# Computed interface of a two-helix minibinder on an archaeal nucleotidyltransferase domain

The target was a nucleotidyltransferase domain-containing protein from Candidatus Woesearchaeota archaeon; the sequence may be one domain of it. The binder is a 67-residue minibinder with two helices joined by a loop.

Target sequence: MNIKSIVSQLRKLDTKHRIKFILLFGSSATGKNTPMSDIDIAVYYEGTKEERFRFRMKASGHLPDKADVHIFQDVPLTVQKEMLQGKVVYVGDKNVLYDKNFRVMKEFNRFEKYYNECIEAYETA

Starting design: SEALRELYEAHRKQADAIFIEAMDKVHEVGEDEEGIDRVEEENKERSQAFAEEAKRQVRELKALLAQ

Predicted structure:
Amino acid sequence: MNIKSIVSQLRKLDTKHRIKFILLFGSSATGKNTPMSDIDIAVYYEGTKEERFRFRMKASGHLPDKADVHIFQDVPLTVQKEMLQGKVVYVGDKNVLYDKNFRVMKEFNRFEKYYNECIEAYETA
Amino acid sequence: SEALRELYEAHRKQADAIFIEAMDKVHEVGEDEEGIDRVEEENKERSQAFAEEAKRQVRELKALLAQ
Repeated sequence: MNIKSIVSQLRKLDTKHRIKFILLFGSSATGKNTPMSDIDIAVYYEGTKEERFRFRMKASGHLPDKADVHIFQDVPLTVQKEMLQGKVVYVGDKNVLYDKNFRVMKEFNRFEKYYNECIEAYETA
Repeated sequence: SEALRELYEAHRKQADAIFIEAMDKVHEVGEDEEGIDRVEEENKERSQAFAEEAKRQVRELKALLAQ
């Protein structure tokens, strides 16, 4: 099953049109995947935490085991950053995508400076 | 030396952990800017404290290896 088929299946399951974007990330986004690699998919699903969990479970049940579905809102910022560095494969609402990309980059950069200063401090000691 | 390399690896793992924990706290806080400011200040203090201890450990090990 390819990414276009996965996106089509996810959109069919999304009868209330809650998906605002889908990203392909990880080795599949960089073209470094193998036949044994998971296909890592991020879905931004507009809903409550329970609705997002139910959608993730439903989606996982309708996709091959190698398709690994993640809900964008339910993972840490570091993972969200990795997801956004991947390939955009569906956009239901571009304003949501741009807003989340901007916010994730802003907050990541805000904290990355202290990490980098920390690394530099002891490596030069 | 292998001892210094191992120490830097341990320090890198600790720095990564501090950063990841801060990112987790930001995720939990969400869009509360005052909450994010508090996480940032805590993370800054934690990072600086770790950096000072890590530098001390590196200097002590280098001194030992020079004997």

Swaps below are always in the binder, and the residues they contact belong to the target unless stated otherwise. In the starting design, binder residues F19, M23 and V26 on helix 1 lay against a nonpolar patch around target F111. Binder H27 sat at the end of that helix, beside target V75 and P76. On helix 2, binder E33, D37 and E40 formed salt bridges with target R110, while F50, A54 and K55 covered the target's C-terminal stretch around Y122.

Every structure here is a model, and each stated effect on binding comes from a calculation on the interface, not from a measurement. Whether any of these designs really binds is unknown.

## 1. I36Y/D37Y

Both positions are on helix 2. I36 lay against target E107, and D37 formed a salt bridge with target R110. The I36Y/D37Y mutant was predicted to bind the target less tightly than the running best, which remained the starting design. The model gave no reliable placement for the mutant, so the contacts of the new tyrosines cannot be read. Two bulky rings may have been hard to accommodate, but the model cannot confirm it.

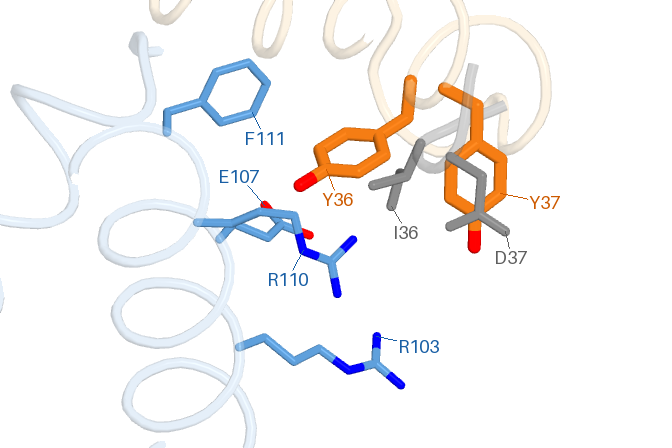
Close-up of I36Y/D37Y near target residues R103, E107, R110 and F111, with the old side chains gray, the new ones orange and the target blue. The close-ups each come from a single predicted structure, whose polar contacts are dashed; the description keeps to bonds found in a majority of the models.

## 2. H27Q/V39I

H27, at the end of helix 1, hydrogen-bonded to the backbone of V75 and lay against V75 and P76. V39, on helix 2, rested on F111. With H27Q/V39I in place, the target was predicted to be engaged about as well as by the running best, which was kept. Q27 hydrogen-bonded to the backbone of Q73 and V75 and touched P76; I39 stayed on F111. Both swaps preserved the character of the side chain, polar for polar and aliphatic for aliphatic, which probably explains the small effect.

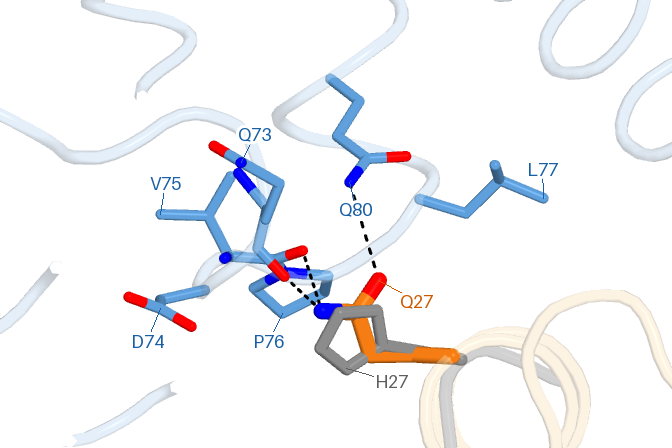
Close-up of H27Q near target residues Q73, D74, V75, P76, L77 and Q80.

## 3. E40L/K44S

E40 held R110 in a salt bridge, hydrogen-bonded to Y114 and packed against R110, F111 and Y114. K44, one turn further along helix 2, lay on Y114. The variant modelled here was E40L/K44S, and it appeared to impair predicted binding severely. The running best was unchanged. No dependable pose emerged, so the new contacts are unknown. A likely contributor is that leucine has no charge to pair with R110.

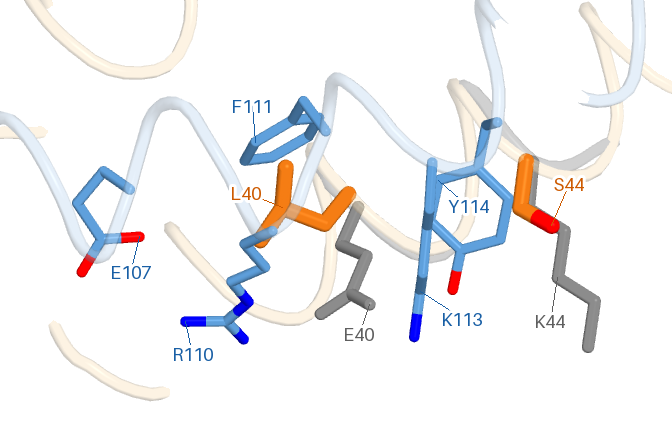
Close-up of E40L/K44S, laid onto the earlier design's pose, near target residues E107, R110, F111, K113 and Y114.

## 4. H27T/S47M

H27 had the contacts with V75 and P76 described above. S47, on helix 2, made only slight contact with Y114 and C118. With H27T/S47M, predicted binding improved, and this mutant became the running best. T27 touched P76 and hydrogen-bonded to the backbone of L77, while M47 packed against Y114, Y115 and C118. Binder F50 lost its contact with Y122. The larger nonpolar side chain at 47 probably helped by covering more of the target, though the two swaps were not separated.

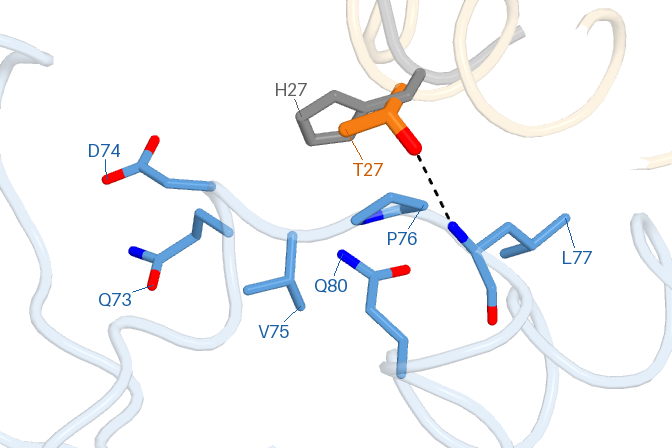
Close-up of H27T near target residues Q73, D74, V75, P76, L77 and Q80.

## 5. M23I/E31R

M23, on helix 1, packed against L77, T78 and F111. E31, in the loop, formed a salt bridge with K100 and lay against R103. Carrying M23I/E31R, the binder formed a predicted interaction far weaker than that of the running best, which stayed in place. Again the model offered no trustworthy pose. Arginine at 31 would put a positive charge near K100 and R103, a plausible source of repulsion, but the effect of M23I cannot be separated from it.

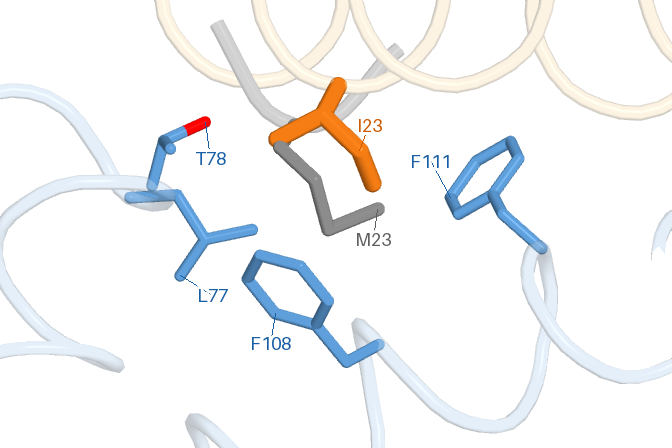
Close-up of M23I near target residues L77, T78, F108 and F111.

## 6. D24E/E40D

D24, on helix 1, touched P76. E40 still bridged to R110 and contacted F111 and Y114. The D24E/E40D mutant was predicted to bind the target less tightly than the running best, and it was not carried forward. D40 kept the salt bridge and its packing on R110 and F111 but lost both the hydrogen bond to Y114 and the packing there. E24 had no lasting contact. Elsewhere on the binder, F50 lost C118 and V58 lost A125. Aspartate is shorter than glutamate, which may explain the loss of Y114.

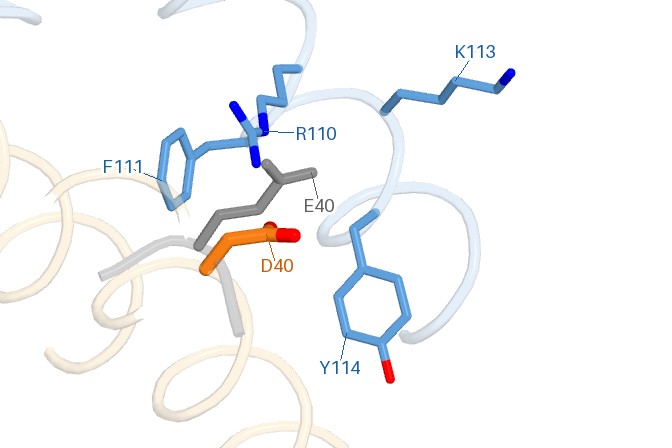
Close-up of E40D near target residues R110, F111, K113 and Y114.

## 7. I20E/N43F/V58I

I20, on helix 1, had no steady contact with the target. On helix 2, N43 lay on F111 and V58 on A125. With I20E/N43F/V58I in place, the target was predicted to be engaged far better than by the running best, and the mutant replaced it. F43 reached F111, Y114 and Y115, I58 packed on Y122, and E20 made slight contact with T78. The backbone of binder M23 gained a hydrogen bond to the backbone of L77, and its side chain now touched F108 but no longer T78. T27 gained D74. In exchange, Y8 and the backbone of R12 lost their contacts with Y122. An aromatic ring in place of a polar asparagine suits a neighborhood of target aromatics, and this may account for much of the gain.

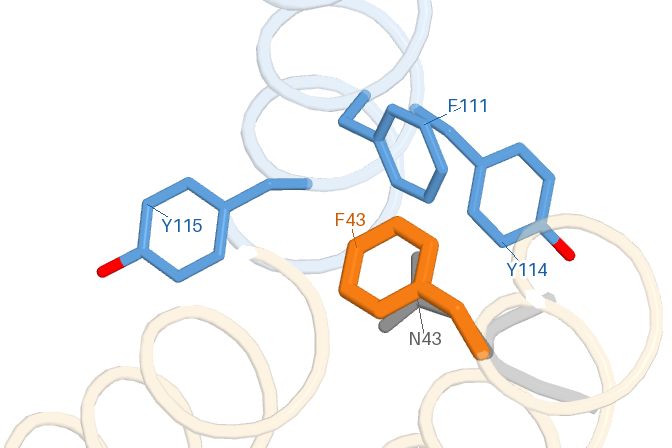
Close-up of N43F near target residues F111, Y114 and Y115.

## 8. Y8K/T27Q/I58V

Y8, near the start of helix 1, packed on E123. T27 lay on D74 and V75 and hydrogen-bonded to the backbone of V75 and L77; I58 packed on Y122. The variant modelled here was Y8K/T27Q/I58V, and it appeared to impair predicted binding. The running best stood. K8 only grazed Y122, Q27 hydrogen-bonded to the backbone of Q73 and touched P76, and V58 stayed on Y122. H11 gained a hydrogen bond to Y122, but the M23 backbone bond to L77 disappeared, as did F50's contact with Y122 and K55's with A121. The losses are spread along both helices, so no single swap can be blamed.

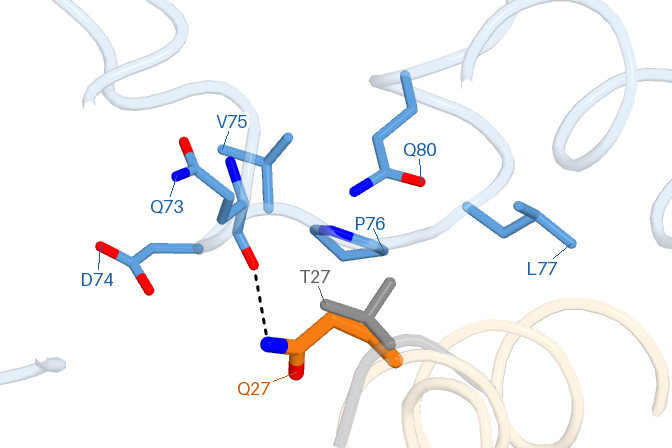
Close-up of T27Q near target residues Q73, D74, V75, P76, L77 and Q80.

## 9. M47A/I58V

M47 covered Y114, Y115 and C118, and I58 packed on Y122. With M47A/I58V, predicted binding weakened sharply, and the running best was retained. A47 touched only Y114, and V58 made slight contact with Y122, although Y8 now packed on Y122. Both new side chains are smaller, which probably left part of the nonpolar surface uncovered.

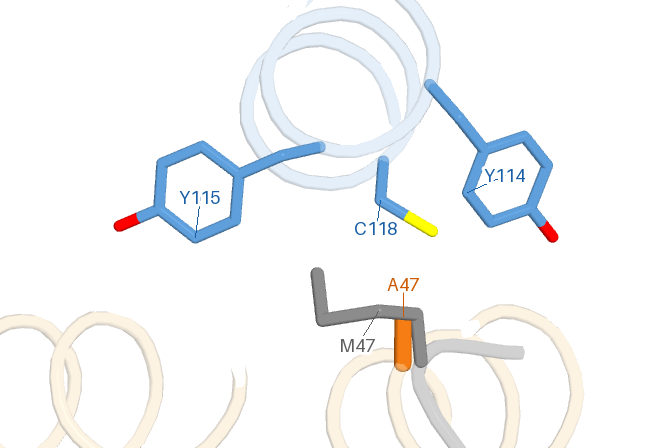
Close-up of M47A near target residues Y114, Y115 and C118.

## 10. A15L/F19N

A15 lay on Y115. F19, one turn along helix 1, packed against F108, F111, E112 and Y115. Carrying A15L/F19N, the binder formed a predicted interaction weaker than that of the running best, which was not replaced. L15 reached Y115, C118 and I119, but N19 kept only Y115. E40 regained its hydrogen bond and packing on Y114, and F50 gained C118; Y8 lost E123, A22 lost F111 and M23 lost F108. The likely cost was putting a small polar side chain where a large aromatic one had met nonpolar surface.

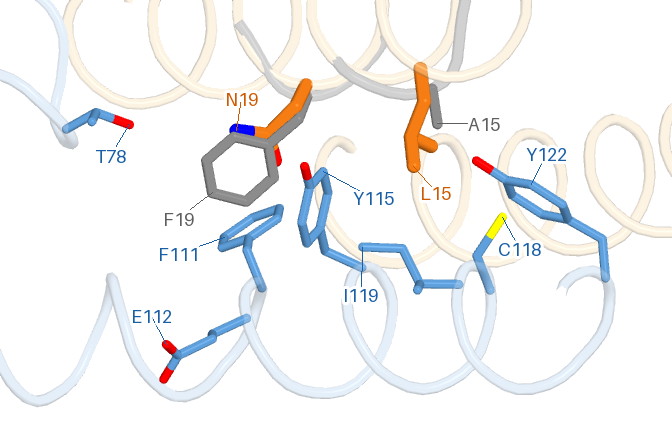
Close-up of A15L/F19N near target residues T78, F111, E112, Y115, C118, I119 and Y122.

## 11. D16M/V26G

D16 hydrogen-bonded to Y115, and V26 packed on L77 and F111. The D16M/V26G mutant was predicted to bind the target far less tightly than the running best, which stayed unchanged. M16 and G26 made only slight contact, with Y115 and L77 respectively. Q48 gained a hydrogen bond to Y114, while the M23 backbone bond to L77 and K55's contact with A121 were lost. Glycine has no side chain to cover L77 and F111, a probable part of the loss.

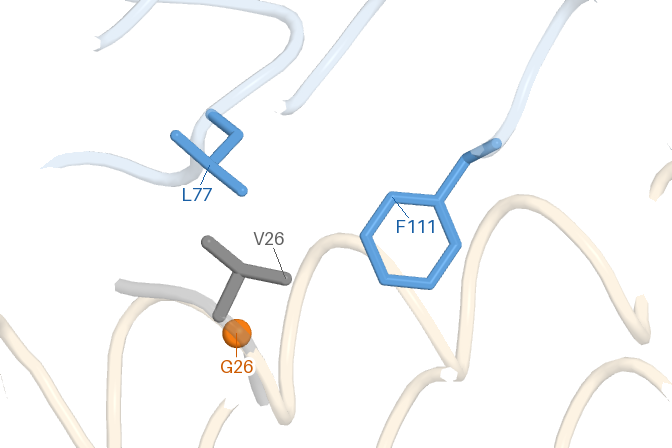
Close-up of V26G near target residues L77 and F111.

## 12. D37G/F43L

D37 formed its salt bridge with R110, and F43 packed on F111, Y114 and Y115. With D37G/F43L in place, the target was predicted to be engaged about as well as by the running best, which was kept. G37 only brushed R110, and L43 held F111 and Y114 but not Y115. A22 lost F111. Against that, Y8 packed on Y122, the backbone of R12 hydrogen-bonded to Y122, and I36 reached F111. Leucine is still a sizable nonpolar side chain, and the contacts gained elsewhere may have offset the losses.

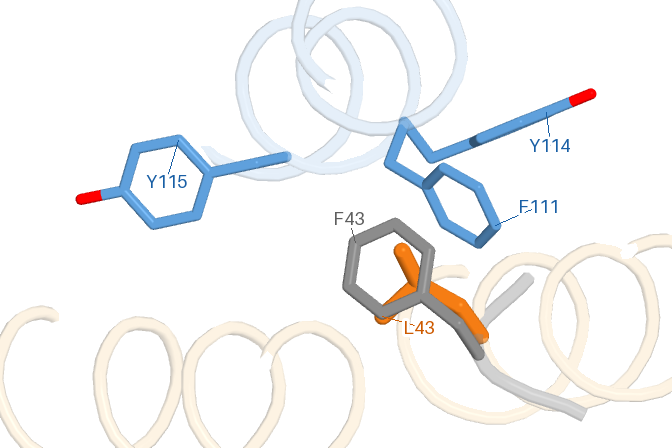
Close-up of F43L near target residues F111, Y114 and Y115.

## 13. M23L/E40D/F50L

M23 packed on L77, F108 and F111, with its backbone bonded to that of L77. E40 bridged to R110 and lay on F111; F50 packed on Y122. The variant modelled here was M23L/E40D/F50L, and it appeared to impair predicted binding severely, so the running best remained. L23 kept the three packing contacts but lost the backbone bond. D40 retained the salt bridge and packed on R110 and F111. L50 had no steady contact, and T27 exchanged D74 for P76. Leucine is smaller than phenylalanine, which may be why Y122 was lost.

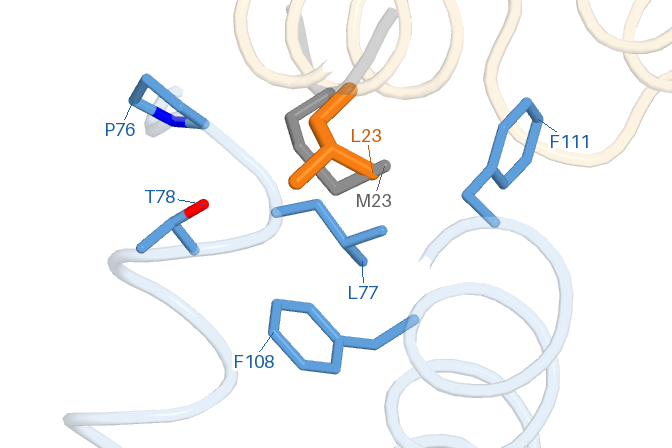
Close-up of M23L near target residues P76, L77, T78, F108 and F111.

## 14. T27S/D37H/A54L

T27 lay on D74 and V75 and hydrogen-bonded to the backbone of V75 and L77. D37 bridged to R110, and A54 packed on Y122. With T27S/D37H/A54L, predicted binding weakened, and the running best was kept. S27 bonded only to the backbone of V75 and touched P76, H37 had no steady contact, and L54 stayed on Y122. Y8 gained a hydrogen bond to the backbone of Y122, but H11 and I58 lost Y122 and K55 lost A121. Losing the D37 salt bridge is a doubtful explanation by itself, since D37G/F43L lost it too and held steady.

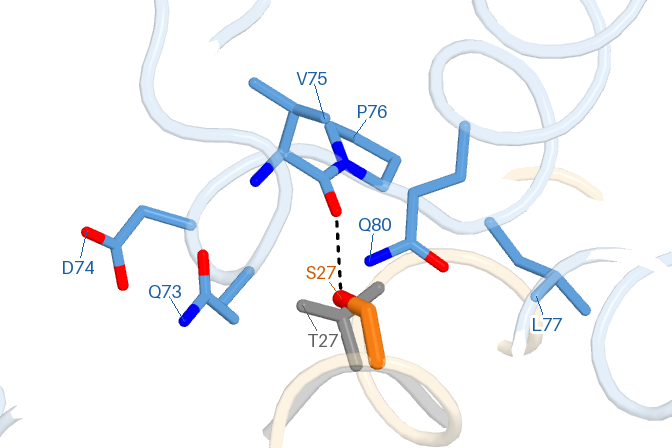
Close-up of T27S near target residues Q73, D74, V75, P76, L77 and Q80.

## 15. K55E/K62M

Near the end of helix 2, K55 packed on A121, Y122 and A125, and K62 hydrogen-bonded to the backbone of A125. Carrying K55E/K62M, the binder formed a predicted interaction far weaker than that of the running best, which was retained. E55 made slight contact with Y114, C118 and Y122, and M62 with Y122 alone. R12 lost both I119 and a salt bridge with E123, and T27 lost D74. Methionine cannot replace the hydrogen bond made by the K62 side chain, one likely part of the loss.

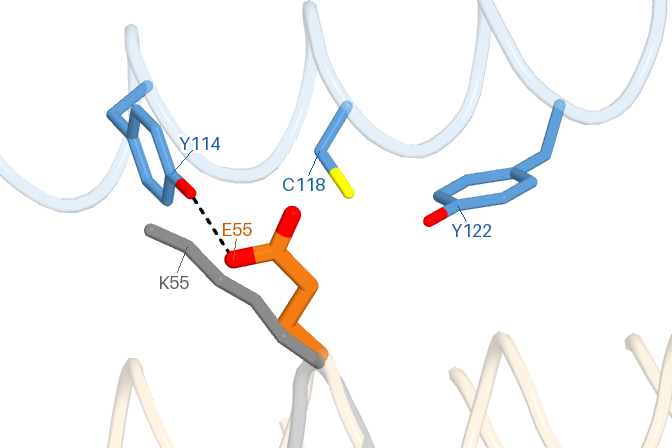
Close-up of K55E, with the old binder laid onto the new pose, near target residues Y114, C118 and Y122.

## 16. T27F/A51F/K55W

T27 and K55 had the contacts just described, and A51 made slight contact with C118 and Y122. The T27F/A51F/K55W mutant was predicted to bind the target far less tightly than the running best, which stood. F27 packed on D74, V75 and P76 without hydrogen bonds, F51 on C118, I119 and Y122, and W55 on Y122 and A125. Y8 moved from E123 to Y122, and H11 and E20 gained hydrogen bonds to Y122 and T78. A15 lost Y115, and the M23 backbone bond was gone. The contacts do not fully explain so large a drop, though phenylalanine cannot make threonine's side-chain hydrogen bonds.

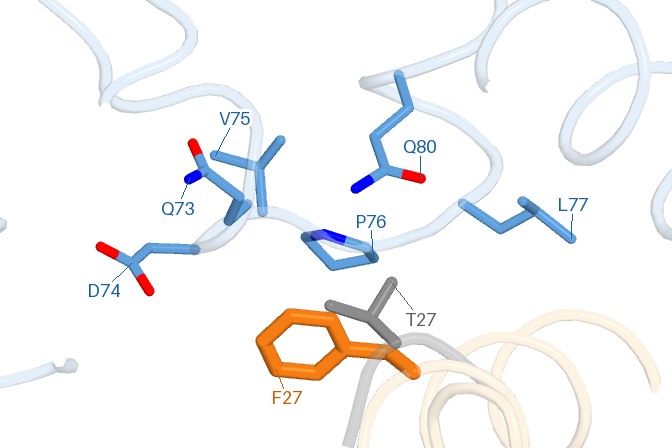
Close-up of T27F near target residues Q73, D74, V75, P76, L77 and Q80.

## 17. Y8L/T27Q

Y8 packed on E123, and T27 held the backbone of V75 and L77. With Y8L/T27Q in place, the target was predicted to be engaged worse than by the running best, which was unchanged. L8 only skimmed E123. Q27 packed on D74, V75 and P76 but hydrogen-bonded to the backbone of Q73 instead, and the M23 backbone bond to L77 was lost. Leucine is smaller than tyrosine, which may explain the poorer contact at 8; the share due to T27Q is unresolved.

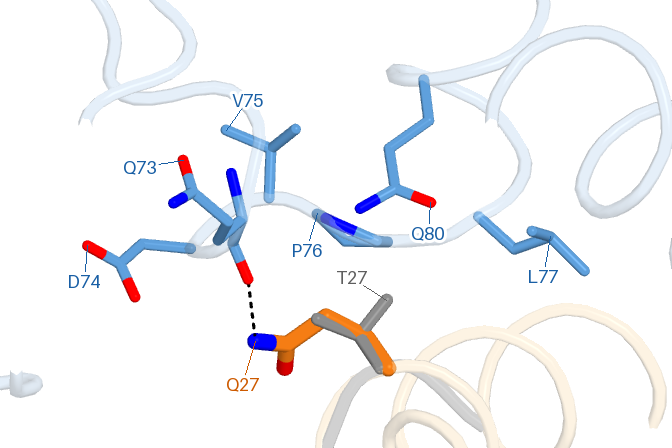
Close-up of T27Q near target residues Q73, D74, V75, P76, L77 and Q80.

## 18. D24E/E40D

This pair had been tried in trial 6, before F43 was present. Now D24 made slight contact with P76, and E40 bridged to R110 and lay on F111, without touching Y114. The variant modelled here was D24E/E40D, and it appeared to enhance predicted binding to the target, so it became the running best. E24 packed on P76, and D40 kept the salt bridge while packing on both R110 and F111. The shorter acid probably cost less here because E40 no longer had a Y114 contact to lose.

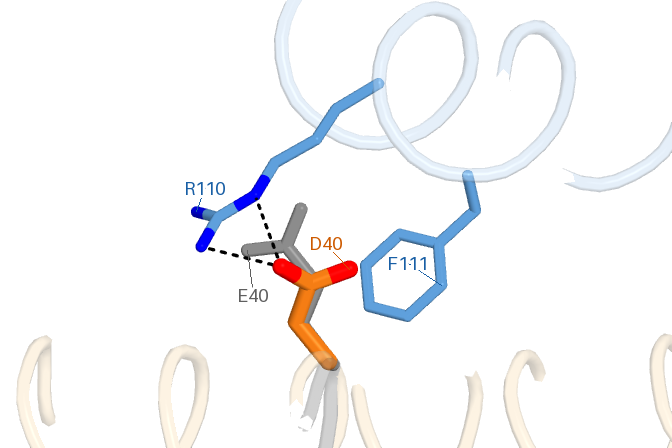
Close-up of E40D near target residues R110 and F111.

## The final design

The last mutant was the overall best, predicted to bind far more tightly than the starting design. It carries I20E, D24E, H27T, E40D, N43F, S47M and V58I.

Final design: SEALRELYEAHRKQADAIFEEAMEKVTEVGEDEEGIDRVDEEFKERMQAFAEEAKRQIRELKALLAQ

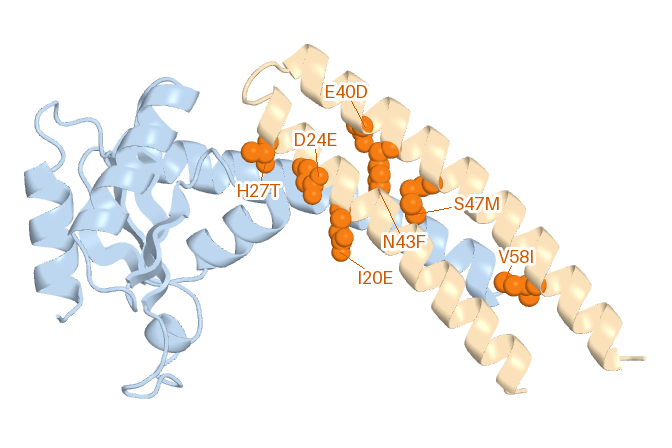
The whole final complex, with the target pale blue, the binder pale orange and the side chains that differ from the start shown as orange spheres.

## What this target wants from a binder

No swap was tested alone, so these lessons are what the predictions favor, not proven rules. They favor a continuous nonpolar face against target F108, F111, Y114, Y115 and C118. Binder positions 19, 23, 26, 43 and 47 supply it: a large aromatic at 19, methionine at 23 and 47, valine at 26, and phenylalanine at 43, where leucine also seemed tolerable. Small or polar replacements at 19, 26 and 47 all came with losses.

Target R110 favors an acid at binder position 40. Glutamate or aspartate can serve, depending on the surroundings, whereas the one uncharged replacement accompanied a severe loss. The acid at 37 looks less critical. In the loop, E31 suits target K100, and a positive charge there is best avoided.

At position 27, beside target D74 to L77, threonine did best; glutamine, serine and phenylalanine were each part of weaker mutants once it was in place. Around target Y122 and A125, the predictions favor keeping Y8, F50, K55 and K62. Large rings added at 51 and 55 made new contacts without better predicted binding, a reminder that more contact is not always a stronger interface. The D24E/E40D pair adds another: a swap that fails in one background may merit a second trial once its neighbors have changed.